Researcher: The target is a CsgD family DNA-binding transcriptional regulator from Arthrobacter bambusae, possibly just one domain of it. The binder is a nanobody, numbered sequentially along its chain.

Target: MMHAAAGSPFAARISADSSALDWIPADVSVLVIASDGSFSELPGRPAGEQLADGSSLRAAIARQWRSLPPCWRFLWIAPVHGSWHRVSVLRHRADSALVTERRMDPFRGLTRREVDVLHLVADGKTNAEIAQLLWVSTSTVSKHVEHLLQKLGTRSRVGLASTAIREGLHLLESPGLPHYSVTEQPLGLPRPDLDT

Starting nanobody: QVQLVESGGGLVQAGGSLRLSCVVSGSVSDDYSIGWYRQAPGKQRELVAAIRGDGDTKYVDSVKGRFTISKDNAKKTVYLQMNSLKPEDTADYFCNLYDWGSPGGEVWGQGTQVTVSS

What is the site like?

Modeller: It spans helices and loops. The target's W135 lies against the binder's S33, A50, R52, D56 and K58, while its R113 meets Y98 and W100 of CDR3. Every structure and outcome here is computed, not measured.

Researcher: Round 1 combines I51V and K58R in CDR2 with W100H. Does that enhance binding?

Modeller: No, it reduces predicted binding, and the variant cannot be placed reliably. I51 only grazes target W135, K58 rests against W135 and H179, and W100 covers R113, V117, L134, V136, T140 and H144. Smaller, more polar histidine may cover that patch poorly, though the three mutations aren't separated. The start remains the working design.

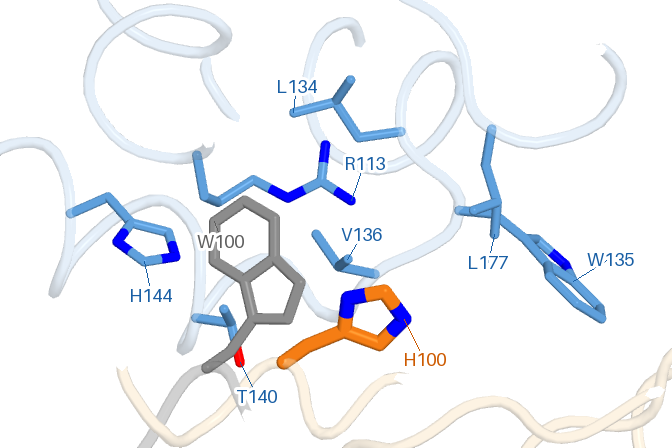
W100H near target R113, L134, V136 and H144, with the old side chain gray, the new one orange and target residues blue. In every panel, a dashed line is a polar contact in that particular model; only those that persist from model to model count as bonds in the text.

Researcher: How would you describe the impact of P103D with G105W, in CDR3?

Modeller: Negligible, most likely, so neither is kept. The predicted pose shifts, but position 103 just brushes target T111 either way, and W105 finds no lasting partner where glycine skimmed R113.

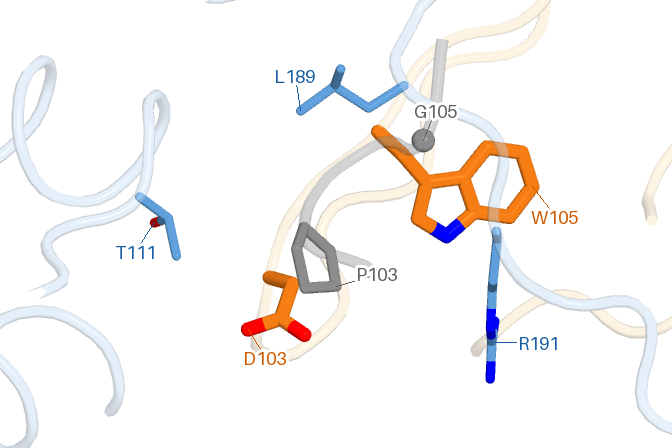
P103D and G105W with target T111, L189 and R191, the old binder laid onto the new pose.

Researcher: Is binding enhanced by A50I, R52F and K58Y, all in CDR2?

Modeller: No, it is predicted to diminish, and the set is dropped. All three original residues lie against target W135. Greasier replacements might seem to suit a tryptophan, yet no dependable pose emerges; perhaps they crowd it.

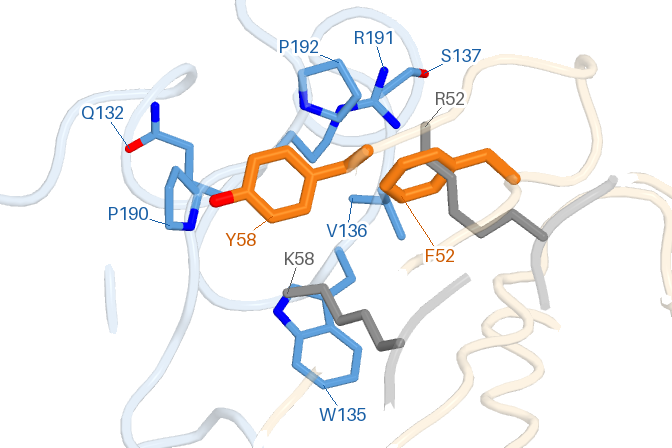
R52F and K58Y with target Q132, W135, V136 and S137.

Researcher: Is a variant with A50P, R52A and, in CDR3, S102V going to bind worse?

Modeller: Yes, worse in the prediction, with its placement unresolved, so it is discarded. S102 hardly reaches target R113. Proline could distort the strand beside target W135, and alanine lacks arginine's reach along that ring, but either explanation is inference.

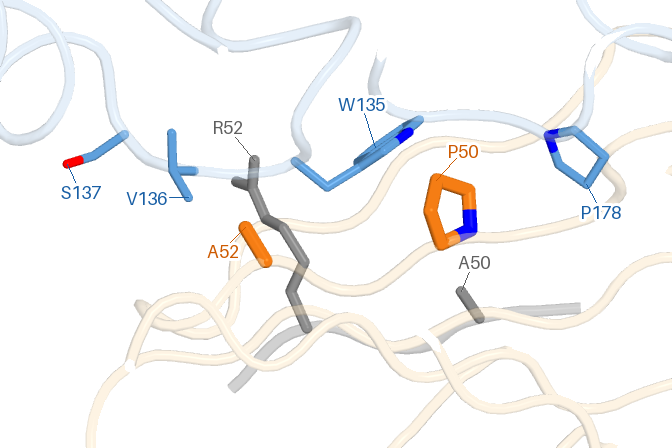
A50P and R52A with target W135, V136, S137 and P178.

Researcher: Evaluate Y98R, in CDR3, against the working design.

Modeller: It is predicted to outperform it and becomes the working design. Tyrosine lies against target R113 and L177. In a shifted pose, arginine keeps the L177 contact and hydrogen-bonds to the backbone of target G176. That may offset sitting near the positive R113, which charge alone would argue against.

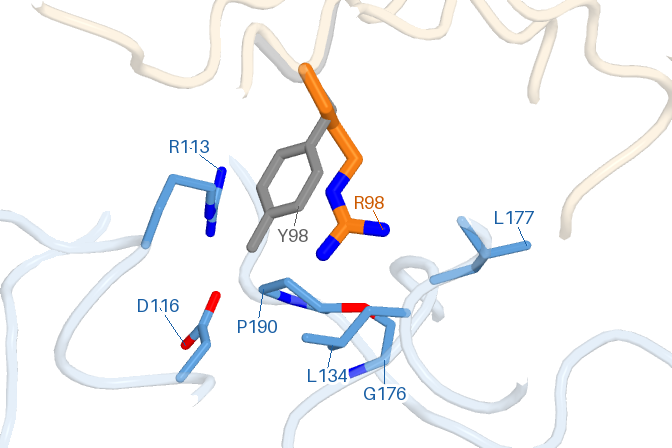
Y98R with target R113, G176 and L177, the old binder laid onto the new pose.

Researcher: Do D56Y in CDR2 and D99N in CDR3 enhance binding?

Modeller: No, they sharply reduce predicted binding and are dropped. D56 sits against target W135, and D99 lightly contacts R113. Both mutations remove a negative charge and one adds bulk, but without a trustworthy pose the cause stays open.

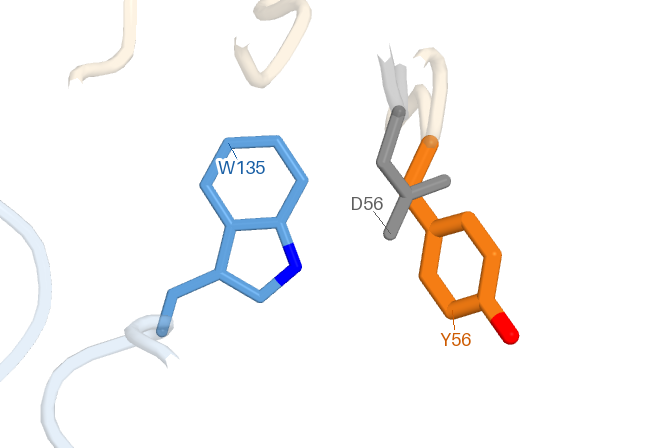
D56Y beside target W135.

Researcher: What is the impact of W100R alone?

Modeller: Strongly negative, most likely, with no convincing pose predicted. Tryptophan spreads across target L134, V136 and their neighbours. Arginine would bring charge to that partly hydrophobic patch, next to R113. Together with the histidine variant, this suggests a need for a broad, uncharged ring. W100 stays.

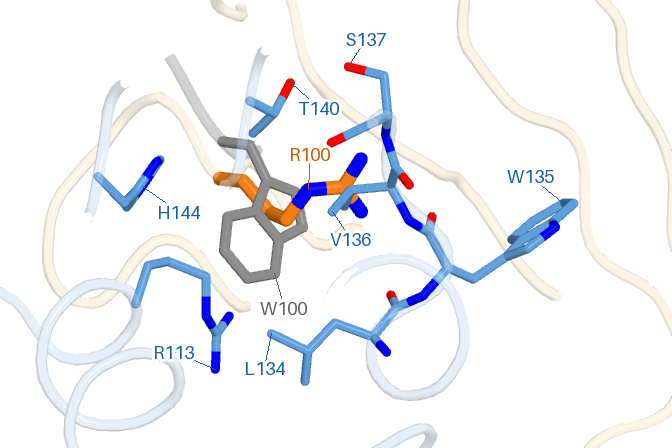
W100R with target R113, L134, V136 and H144, the variant laid onto the earlier design's pose.

Researcher: Is binding enhanced by A50Q?

Modeller: No, it is predicted to fall steeply, and the binder has no settled position. Alanine's methyl group sits against target W135, where there is probably little room for a longer, polar side chain. A50 stays.

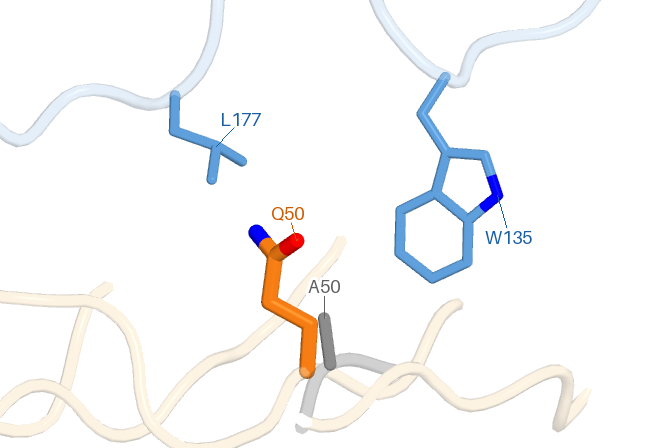
A50Q with target W135 and L177.

Researcher: Are I51L, D56S and D99H together going to bind worse?

Modeller: Yes, far worse as modelled, so none is kept. I51 and D99 are marginal contacts, for target W135 and R113 respectively, whereas D56 lies against W135. No clear pose results. Both aspartates are again replaced together, so their contributions remain entangled.

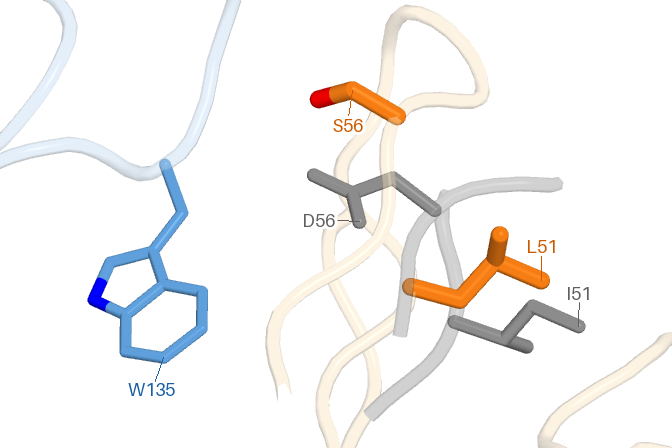
D56S and I51L near target W135.

Researcher: Evaluate D31G, in CDR1, with R98S.

Modeller: The pair is expected to underperform the working design, which stands. Glycine loses D31's hydrogen bond and packing with target T140. Serine hydrogen-bonds to target R113 but gives up G176 and L177. The pose shifts and binder D56 gains a hydrogen bond to W135, apparently too little compensation.

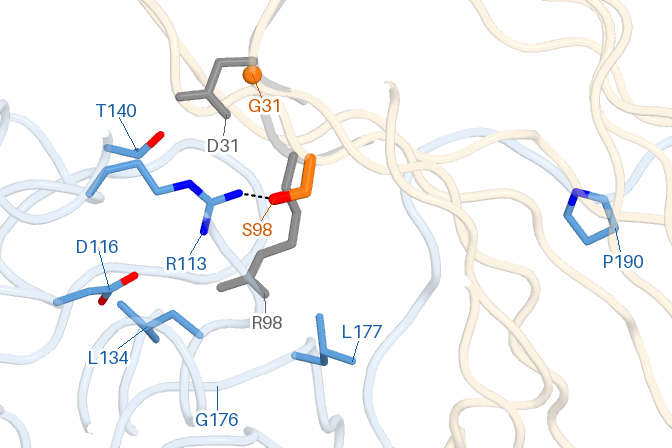
R98S and D31G with target R113, T140, G176 and L177.

Researcher: Do S33T in CDR1 and G104D in CDR3 enhance binding?

Modeller: Yes, they enhance predicted binding, and both join the working design. Threonine keeps serine's contact with target W135 and adds a methyl group. Aspartate grazes target T111, where glycine had no regular partner. These small contact changes don't reveal which mutation helps.

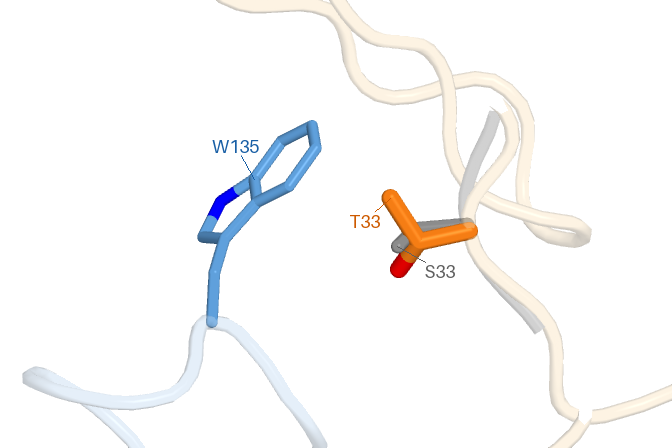
S33T beside target W135.

Researcher: How would you describe the impact of D56T with E106I, in CDR3?

Modeller: Very negative in the prediction, so both are dropped. Threonine keeps only a faint contact with target W135. Isoleucine cannot form E106's salt bridge to target R113 and merely skims R112, R113 and E184. The pose shifts: binder Y37 leaves target P178, while R45, R98 and S102 gain contacts. Losing the charge pair plausibly matters, though D56T may contribute.

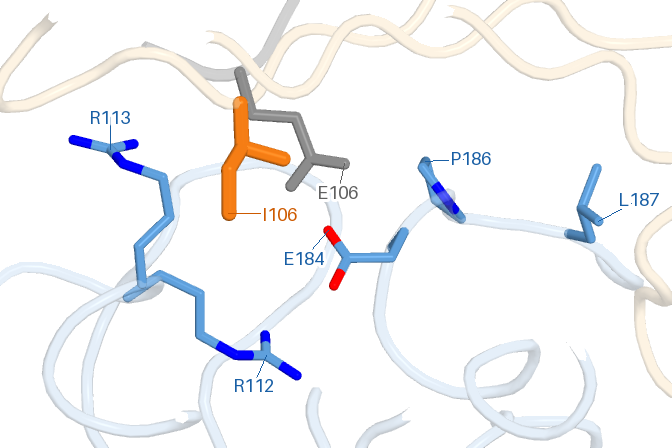
E106I with target R112, R113 and E184.

Researcher: Is binding enhanced by D31A, A50V and, in CDR2, T57S?

Modeller: No, it diminishes in the model, and the working design is unchanged. The binder takes a different pose, with A31 unable to form aspartate's hydrogen bond to target T140. V50 still meets target W135, and position 57 stays at its fringe. The lost bond or valine's bulk could be responsible.

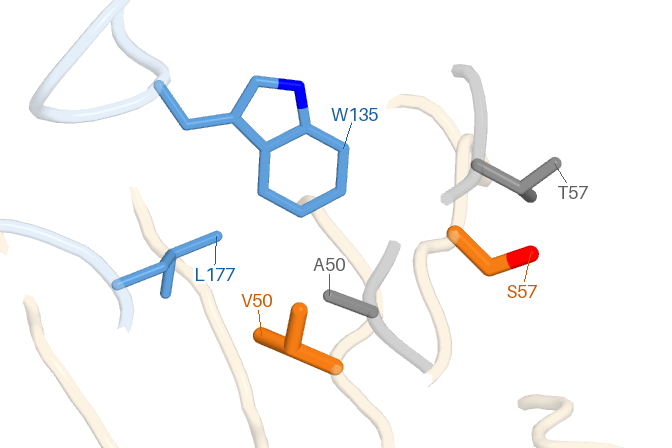
A50V and T57S with target W135 and L177.

Researcher: Is V28I, in CDR1, with S102I and G105V going to bind worse?

Modeller: No, better according to the prediction, and all three are carried forward. In a different pose, I102 rests against target H147, where serine had no stable contact. Positions 28 and 105 lack lasting partners before and after. The added nonpolar contact is a plausible reason, but changes in loop shape could also count.

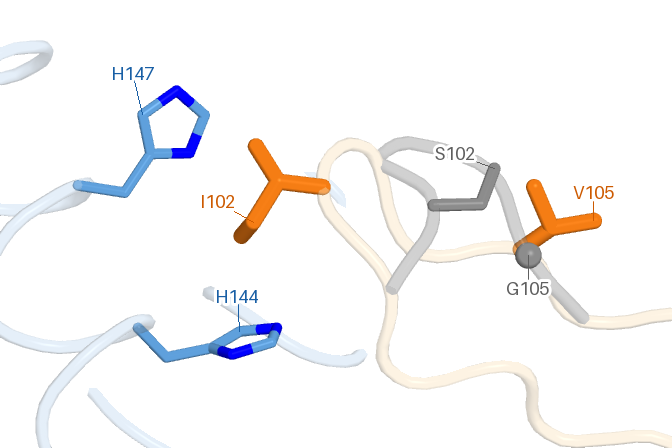
S102I and G105V with target H144 and H147, the old binder laid onto the new pose.

Researcher: Evaluate D54S with T57S, both in CDR2.

Modeller: The pair probably matches the working design in predicted binding and isn't adopted. Position 54 stays clear of the target, and 57 still brushes W135 while losing a faint contact with T183. As the pose shifts, binder R45 meets target V80 and A50 leaves W135, perhaps an even trade.

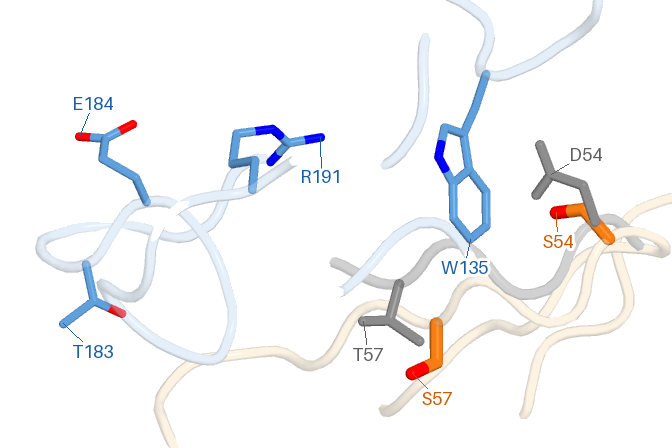
T57S and D54S with target W135, T183, E184 and R191.

Researcher: Do D31S and, in CDR3, G101L enhance binding?

Modeller: No, they greatly reduce predicted binding and are dropped. Serine loses the hydrogen bond to target T140, and leucine grazes K143 where glycine grazed H144. In the shifted pose, W100 gains a backbone hydrogen bond to H144, but I102 leaves H147 and R52 loses its bond to the W135 backbone. Either mutation could be behind that.

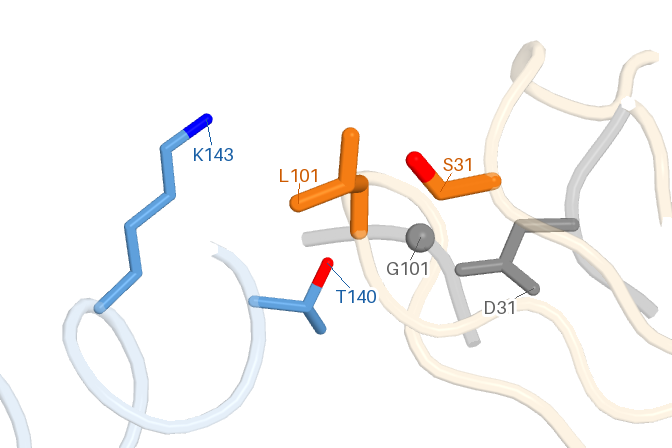
D31S and G101L with target T140 and K143.

Researcher: Which design is best overall?

Modeller: The one carrying V28I, S33T, Y98R, S102I, G104D and G105V. It is predicted to bind far better than the start, with moderate confidence in its interface.

Final nanobody: QVQLVESGGGLVQAGGSLRLSCVVSGSISDDYTIGWYRQAPGKQRELVAAIRGDGDTKYVDSVKGRFTISKDNAKKTVYLQMNSLKPEDTADYFCNLRDWGIPDVEVWGQGTQVTVSS

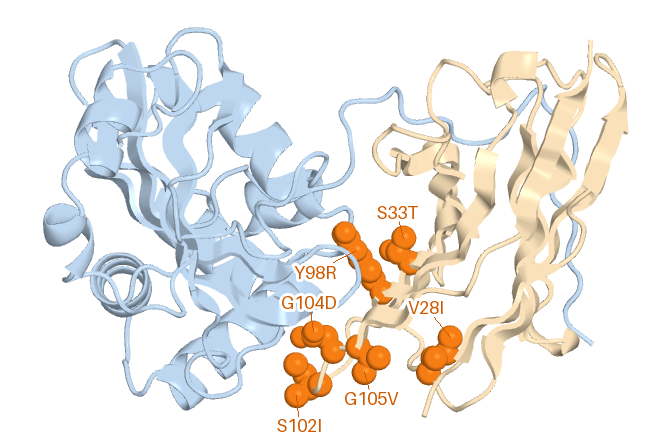
The whole final complex, target pale blue and binder pale orange, with side chains that differ from the start as orange spheres.

Researcher: So what does this target want from a binder?

Modeller: The predictions favor tryptophan at binder position 100, covering target R113, L134, V136, T140 and H144, and a small alanine at 50. A50 surrounds target W135 together with T33, R52, D56 and K58. Arginine is preferred to tyrosine at 98, although its final contact is with R113 and the earlier G176 bond no longer appears.

They also favor acidic residues facing polar partners: D31 hydrogen-bonding to target T140, D104 to T111 and H144, and E106 pairing with R113. Nonpolar I102 suits target H147. Support for these is less direct, since each changed only alongside other mutations.

The predictions argue most clearly against arginine at 100 and glutamine at 50. More tentatively, they discourage other replacements at 50, crowding target W135, and giving up D31, D56 or E106.